The target is a NAC domain-containing protein from Rosoideae.

Target sequence: MELGYPVGVRFHPLDHELVAYYLHKRAVMGDQFRPNVVSDCPDFYGEKEPWVIWDMYGGGGGESNKVEALYFFAHRKKLNPTAKRFDRKVGSGTWSGESSKEVYNTSTTTHGKSVVIGISRHFRYEGGCDSHHNGAWLMQEYQMTENDTTVLCTLRKNSRKLPPPTTPTANVIKER

Starting minibinder sequence: SNEEFLRALLELVRRMAARAAASRGGDEVSREDFEQVVEEFEHHFRIDDEELARRFLEELRRLQ

Modelled complex:
Amino acid sequence: MELGYPVGVRFHPLDHELVAYYLHKRAVMGDQFRPNVVSDCPDFYGEKEPWVIWDMYGGGGGESNKVEALYFFAHRKKLNPTAKRFDRKVGSGTWSGESSKEVYNTSTTTHGKSVVIGISRHFRYEGGCDSHHNGAWLMQEYQMTENDTTVLCTLRKNSRKLPPPTTPTANVIKER
Amino acid sequence: SNEEFLRALLELVRRMAARAAASRGGDEVSREDFEQVVEEFEHHFRIDDEELARRFLEELRRLQ
């Protein structure tokens, strides 16, 4: 895991770049498209807590190697085979929806030629057993308009709600 | 220092290129692997110091 960038450097793609380039190439090329900057995390909506995922993929560097966000290819899963809604469970909590917006094929509106190419949804981690982390993690989920299961997820800390780093009391909540 | 910064970026590039080679099942970094990394840096990365960004990108192109 070679994560963490020198101070003054960040990977900062625009919404349309995430959809039109990264998601699109993944949809076309499948697993053969493996960019350096987007990791495969098929179990992103699974048993691991956001901070575990963050540390596993190199987000936990020191101050000199601050990472603003991590980027993942993932698959959404339905609540059951016939559901129209997706299960966004993560660890002991869930990704709770805050907003959504359409993603257009350019960062600026073009005269009558802008096309919706995807949807971006914003989420916050809520309902987990470790209350220090509730509200402390933000996620953006990107999808193409015609593909509702393959997504690109961004993960970042909510700097206004960050828990204390490395606290021994983090184990006081032993529920599953 | 500017030199330490440029060295750190070049090391990051080398690591990214090695990862690209590994992803395609290769043992050695190819020209295409470096070109992929350069494309990612030119379009999707942001380097705050504009002069260092220019020098870095010039150095990357010379290494291809």
């Amino acid at each position: 895991m070679e994560l963490g960038y020198p101070v003054g450097v960040r990977f900062h793609p625009l919404d349309h770049e995430l959809v039109a380039y990264y998601l699109h190439k993944r949809a076309v090329m499948g697993d053969q498209f493996r960019p350096n900057v987007v990791s495969d995390c098929p179990d992103f909506y699974g048993e691991k807590e956001p901070w575990v995922i963050w540390d596993m993929y190199g987000g936990g560097g020191g101050e000199s190697n601050k990472v603003e966000a991590l980027y993942f290819f993932a698959h959404r899963k339905k609540l059951n085979p016939t559901a129209k809604r997706f299960d966004r469970k993560v660890g002991s909590g869930t990704w709770s929806g805050e907003s959504s917006k359409e993603v257009y094929n350019t960062s600026t509106t073009t005269h009558g030629k802008s096309v919706v190419i995807g949807i971006s949804r914003h989420f916050r981690y809520e309902g987990g057993c470790d209350s220090h982390h509730n509200g402390a993690w933000l996620m953006q989920e990107y999808q193409m308009t015609e593909n509702d299961t393959t997504v690109l997820c961004t993960l970042r800390k909510n700097s206004r709600k960050l828990p204390p780093p490395t606290t021994p009391t983090a184990n006081v909540i032993k529920e599953r | 220092s500017n030199e330490e910064f440029l060295r750190a970026l070049l090391e990051l590039v080398r690591r990214m290129a090695a990862r690209a080679a590994a992803s395609r099942g290769g043992d050695e970094v190819s020209r295409e692997d470096f070109e992929q990394v350069v494309e990612e840096f030119e379009h999707h990365f942001r380097i705050d110091d504009e002069e260092l960004a220019r020098r870095f990108l010039e150095e990357l192109r010379r290494l291809q």

All structures here are computed, and every statement about binding is a prediction from a modeled interface, not a measurement.

The first mutant combines R19Q, Q36H and E39D in the binder. In the starting design, which serves as the baseline, Arg19 on helix 1 grazes the target's Asn36. On helix 2, Glu39 just reaches the target's Tyr21, and Gln36 has no lasting contact. By the model, this mutant is less likely to bind, so it is dropped. It cannot be placed reliably on the target, and no single mutation can be blamed.

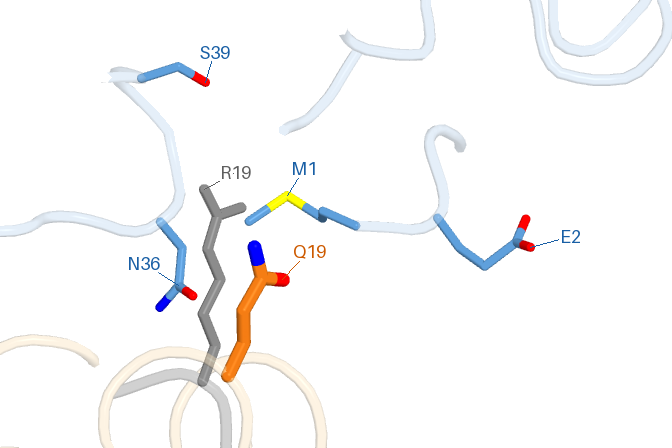
R19Q near target Met1, Glu2, Asn36 and Ser39, with the old side chain gray, the new one orange and target residues blue. The close-ups each come from a single predicted structure, whose polar contacts are dashed; the discussion ignores those that don't recur across predictions.

Next come A8F, M16A and F45M together. On helix 1, Ala8 rests against target Pro6 and Met16 against target Asn36, while Phe45, on the binder's strand, nestles among target Tyr5, Arg10, Phe11 and Val37. Predicted binding becomes less likely, and the baseline stands. No dependable structure emerges to show which of the three changes matters.

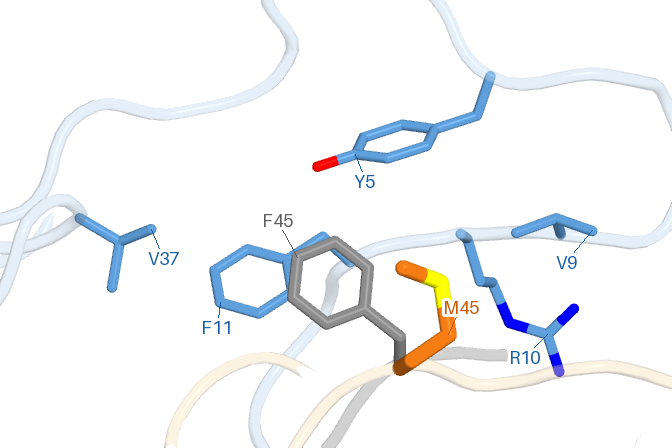
F45M with target Tyr5, Val9, Arg10, Phe11 and Val37.

F45Y alone adds a hydroxyl to the ring lying among those same target residues. The model finds this mutant less likely to bind. Its placement is uncertain, but a largely nonpolar pocket may accommodate an extra polar group poorly.

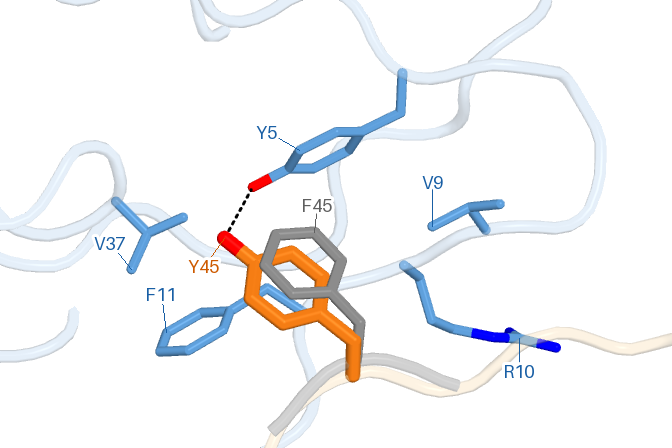
F45Y with target Tyr5, Val9, Arg10, Phe11 and Val37.

E39F puts an aromatic ring in place of the helix 2 glutamate that skims target Tyr21. This mutant is far more likely to bind, by the model, and becomes the baseline. Phe39 now lies against Tyr21, probably burying more of the tyrosine's surface than a flexible, charged side chain could.

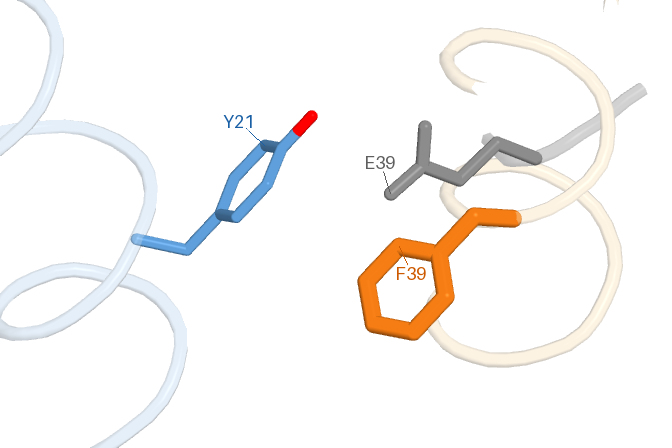
E39F beside target Tyr21.

F39M exchanges that ring, in contact with target Tyr21, for a flexible nonpolar chain. Binding is predicted to be far less likely, so Phe39 stays. There is no trustworthy complex to inspect, but the result suggests that hydrophobicity alone is insufficient and that a flat, rigid ring matters.

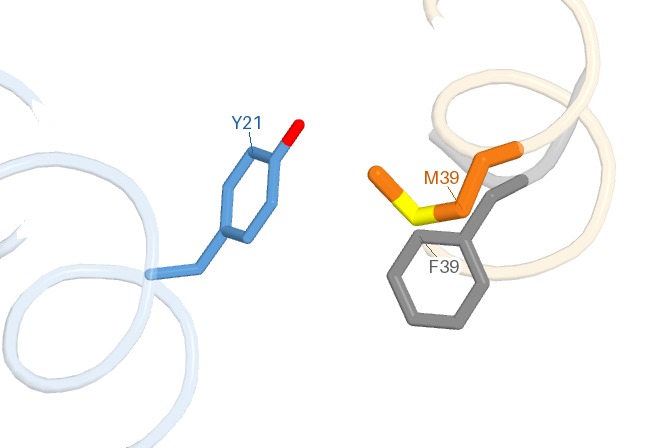
F39M beside target Tyr21.

One position along, E40W replaces a glutamate that both touches and hydrogen-bonds to target Tyr21. The model rates the mutant far less likely to bind. Yet Trp40 keeps a hydrogen bond to Tyr21 and also reaches target Tyr22, Pro35 and Asn36. Elsewhere, binder Arg19 loses its hydrogen bond to the backbone of target Arg34, while the backbone of binder Met16 gains one to target Asn36. The bulky indole may shift how helix 1 sits, so touching more residues need not mean fitting better.

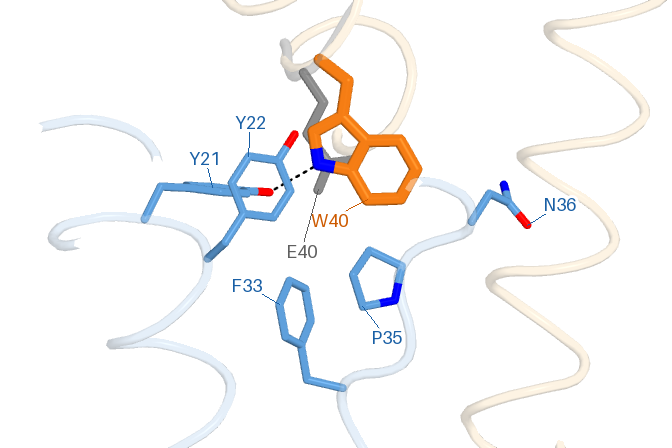
E40W with target Tyr21, Tyr22, Phe33, Pro35 and Asn36.

E40N turns the same glutamate at target Tyr21 into a shorter, neutral amide. The predicted chance of binding falls sharply, and Glu40 remains. No clear binding mode results; asparagine may be too short to keep the hydrogen bond and too polar to compensate through packing.

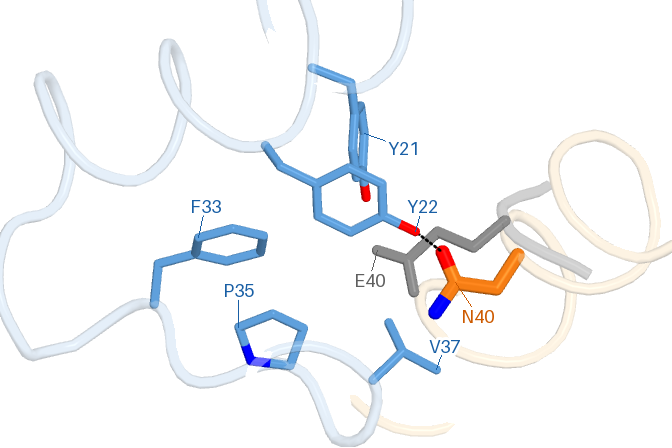
E40N with target Tyr21, Tyr22, Phe33, Pro35 and Val37.

F45M now appears alone, removing the ring held by target Tyr5, Arg10, Phe11 and Val37. According to the model, it is far less likely to bind than the baseline. Met45 retains the first three contacts but loses Val37. Binder Glu40 also lets go of target Tyr21, and the hydrogen bonds of binder Arg19 and Met16 change as they do with E40W. An incompletely filled pocket seems to unsettle other parts of the interface.

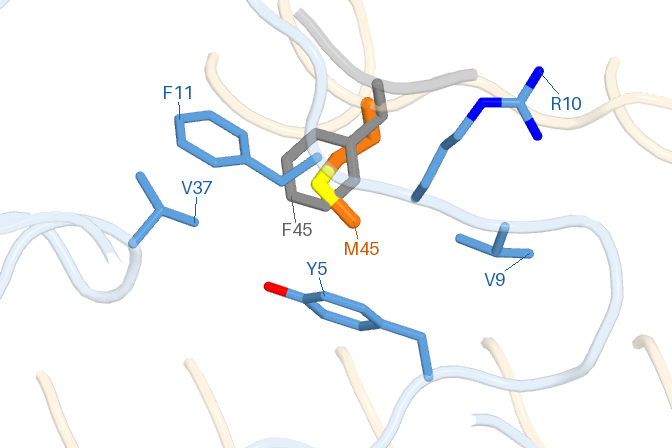
F45M among target Tyr5, Val9, Arg10, Phe11 and Val37.

F45P substitutes proline for that pocket-filling phenylalanine. Modeled binding is far less likely, and the mutant is set aside. Its position on the target is unresolved, but proline lacks both the ring's reach and a backbone NH, so it could leave the pocket empty and distort the strand.

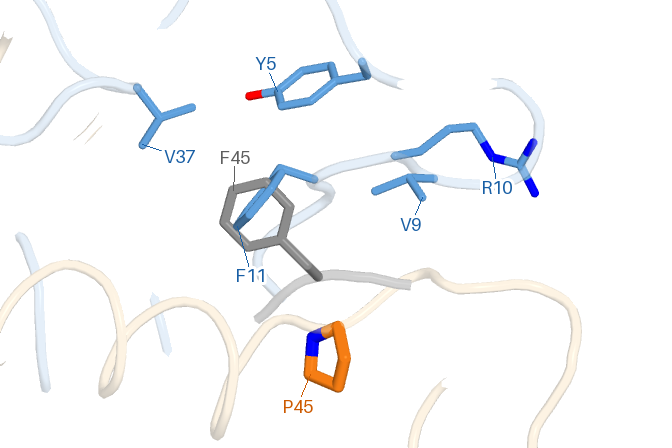
F45P with target Tyr5, Val9, Arg10, Phe11 and Val37.

Further along the strand, I47G removes a side chain that only brushes target Gly8 and Val9. The mutant comes out far less likely to bind in the model, with no reliable placement. Such light contacts do not explain the drop. Isoleucine may support the strand or the binder's own core in a way that flexible glycine cannot.

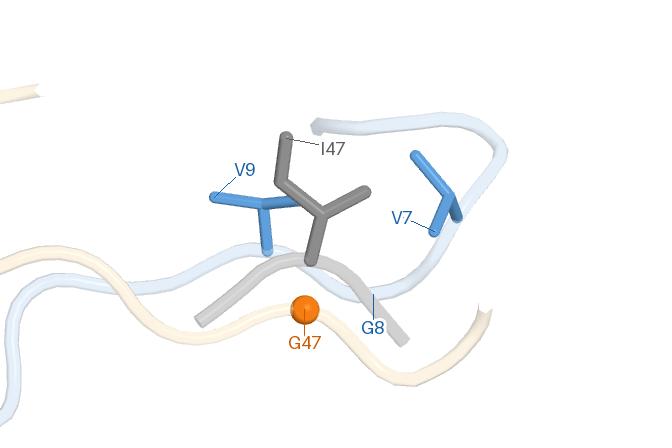
I47G with target Val7, Gly8 and Val9.

Another mutant carries A8I, L12D and D48G. Ala8 lightly touches target Pro6, and Leu12 leans on target Tyr5. Asp48, in the loop after the strand, contacts target Gly8, shares a backbone hydrogen bond with it and forms a salt bridge with target Arg10. The model judges binding far less likely, leaving the baseline unchanged, and settles on no firm arrangement. A charge against Tyr5 and the missing salt bridge are both plausible costs, though neither is tested alone.

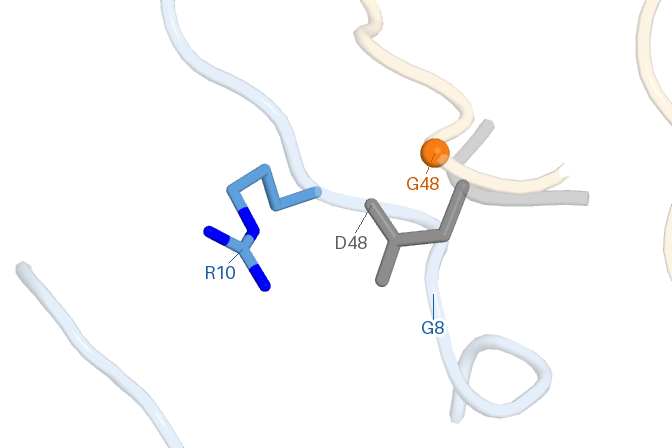
D48G with target Gly8 and Arg10.

R46D reverses the charge of a strand residue whose backbone hydrogen-bonds to that of target Arg10. By the model, the mutant is more likely to bind, and it becomes the baseline. Asp46 preserves the backbone bond while touching and hydrogen-bonding to target His12. Binder Gln36 and Glu40 pick up target Phe33 and Tyr22, respectively, although binder Leu9 loses target Pro6 and Val9. An acid probably suits the neighborhood of Arg10 and His12 better than another positive charge.

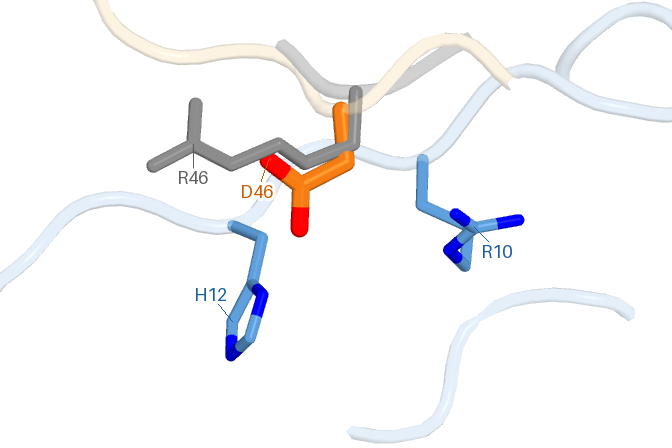
R46D with target Arg10 and His12.

A8I, L12M and F45Y then alter the residues that meet, in turn, target Pro6, target Tyr5, and the target pocket of Tyr5, Val9, Arg10, Phe11 and Val37. This combination is predicted to be far less likely to bind and is discarded. Ile8 and Met12 keep their partners, with Met12 adding Pro6. Tyr45 hydrogen-bonds to Tyr5 but loses Val9 and Val37, and binder Arg19 gives up its bond to target Arg34. The earlier F45Y result makes the hydroxyl a suspect, though the other mutations may contribute.

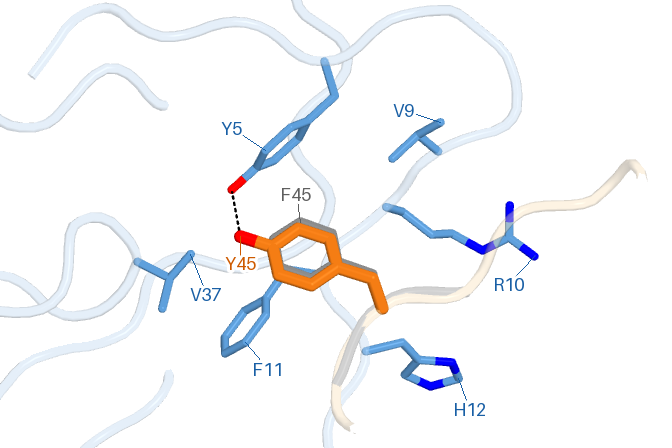
F45Y with target Tyr5, Val9, Arg10, Phe11, His12 and Val37.

A20L, E35D and E40I span both helices. Ala20 and Glu35 have no persistent partner on the target, whereas Glu40 hydrogen-bonds to target Tyr21 and lies against it and Tyr22. Binding is more likely in the model, so all three enter the baseline. Leu20 reaches target Phe33 and Pro35, Ile40 contacts both tyrosines without the hydrogen bond, and Asp35 stays out of the interface. Among other shifts, binder Leu9 regains target Pro6 and Val9, and binder Arg15 bonds to the backbone of target Glu2. Added nonpolar packing may explain the gain, but no one mutation can claim it.

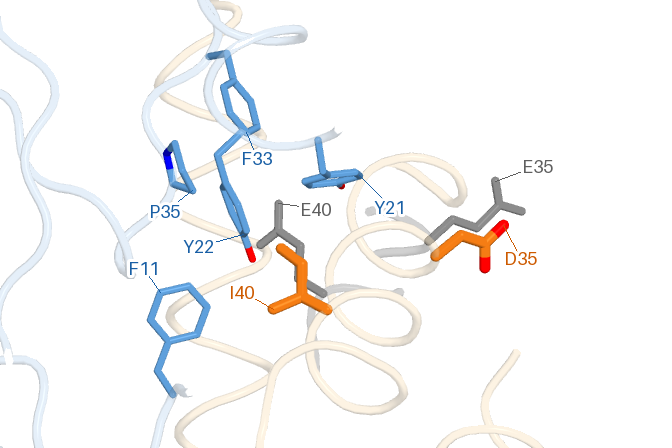
E40I and E35D with target Phe11, Tyr21, Tyr22, Phe33 and Pro35.

E32A trims a helix 2 glutamate that makes no regular contact with the target. The mutant is about as likely to bind, by the model, and the baseline is retained. Ala32 finds no partner either, consistent with a position outside the interface.

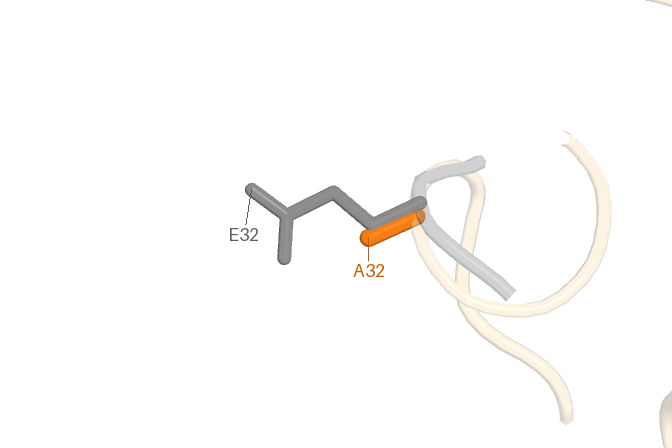
E32A, with no target residue near enough to draw.

S23A removes a hydroxyl on helix 1, where serine hydrogen-bonds to the backbone of target Gln32 and touches target Arg34. The predicted likelihood of binding is essentially unchanged, and Ser23 is kept. Ala23 touches both residues without the hydrogen bond, while binder Arg19 loses its hold on Arg34. These polar contacts may contribute little, or the new packing may offset their loss.

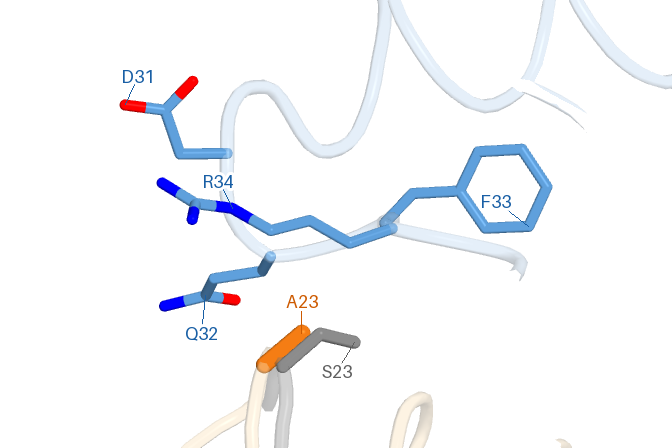
S23A with target Asp31, Gln32, Phe33 and Arg34.

The best design overall carries A20L, E35D, E39F, E40I and R46D, and the model finds it far more likely to bind than the starting design.

Final sequence: SNEEFLRALLELVRRMAARLAASRGGDEVSREDFDQVVFIFEHHFDIDDEELARRFLEELRRLQ

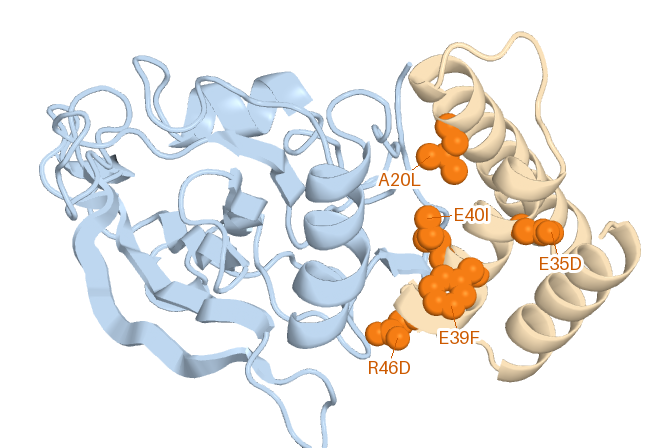
The final complex, with the target pale blue, the binder pale orange and side chains that differ from the start as orange spheres.

Against this target, the predictions favor a binder whose residues 44, 46 and 48 pair backbone to backbone with target His12, Arg10 and Gly8. Within that stretch, Phe45 fills the pocket around target Phe11 and Val37, and aspartates at 46 and 48 complement target His12 and Arg10. Binder His44, never mutated, also hydrogen-bonds to target Tyr22. On helix 2, the clearest predicted gain comes from an aromatic Phe39 against target Tyr21. Nonpolar Ile40 at the target's Tyr21 and Tyr22 and Leu20 at its Phe33 and Pro35 are favored as part of a combination, while binder Phe5, Leu9 and Leu12 cover the patch around target Tyr5, Pro6 and Val9. The predictions argue against tyrosine, methionine or proline at binder position 45, methionine at 39, tryptophan or asparagine at 40, and glycine at 47.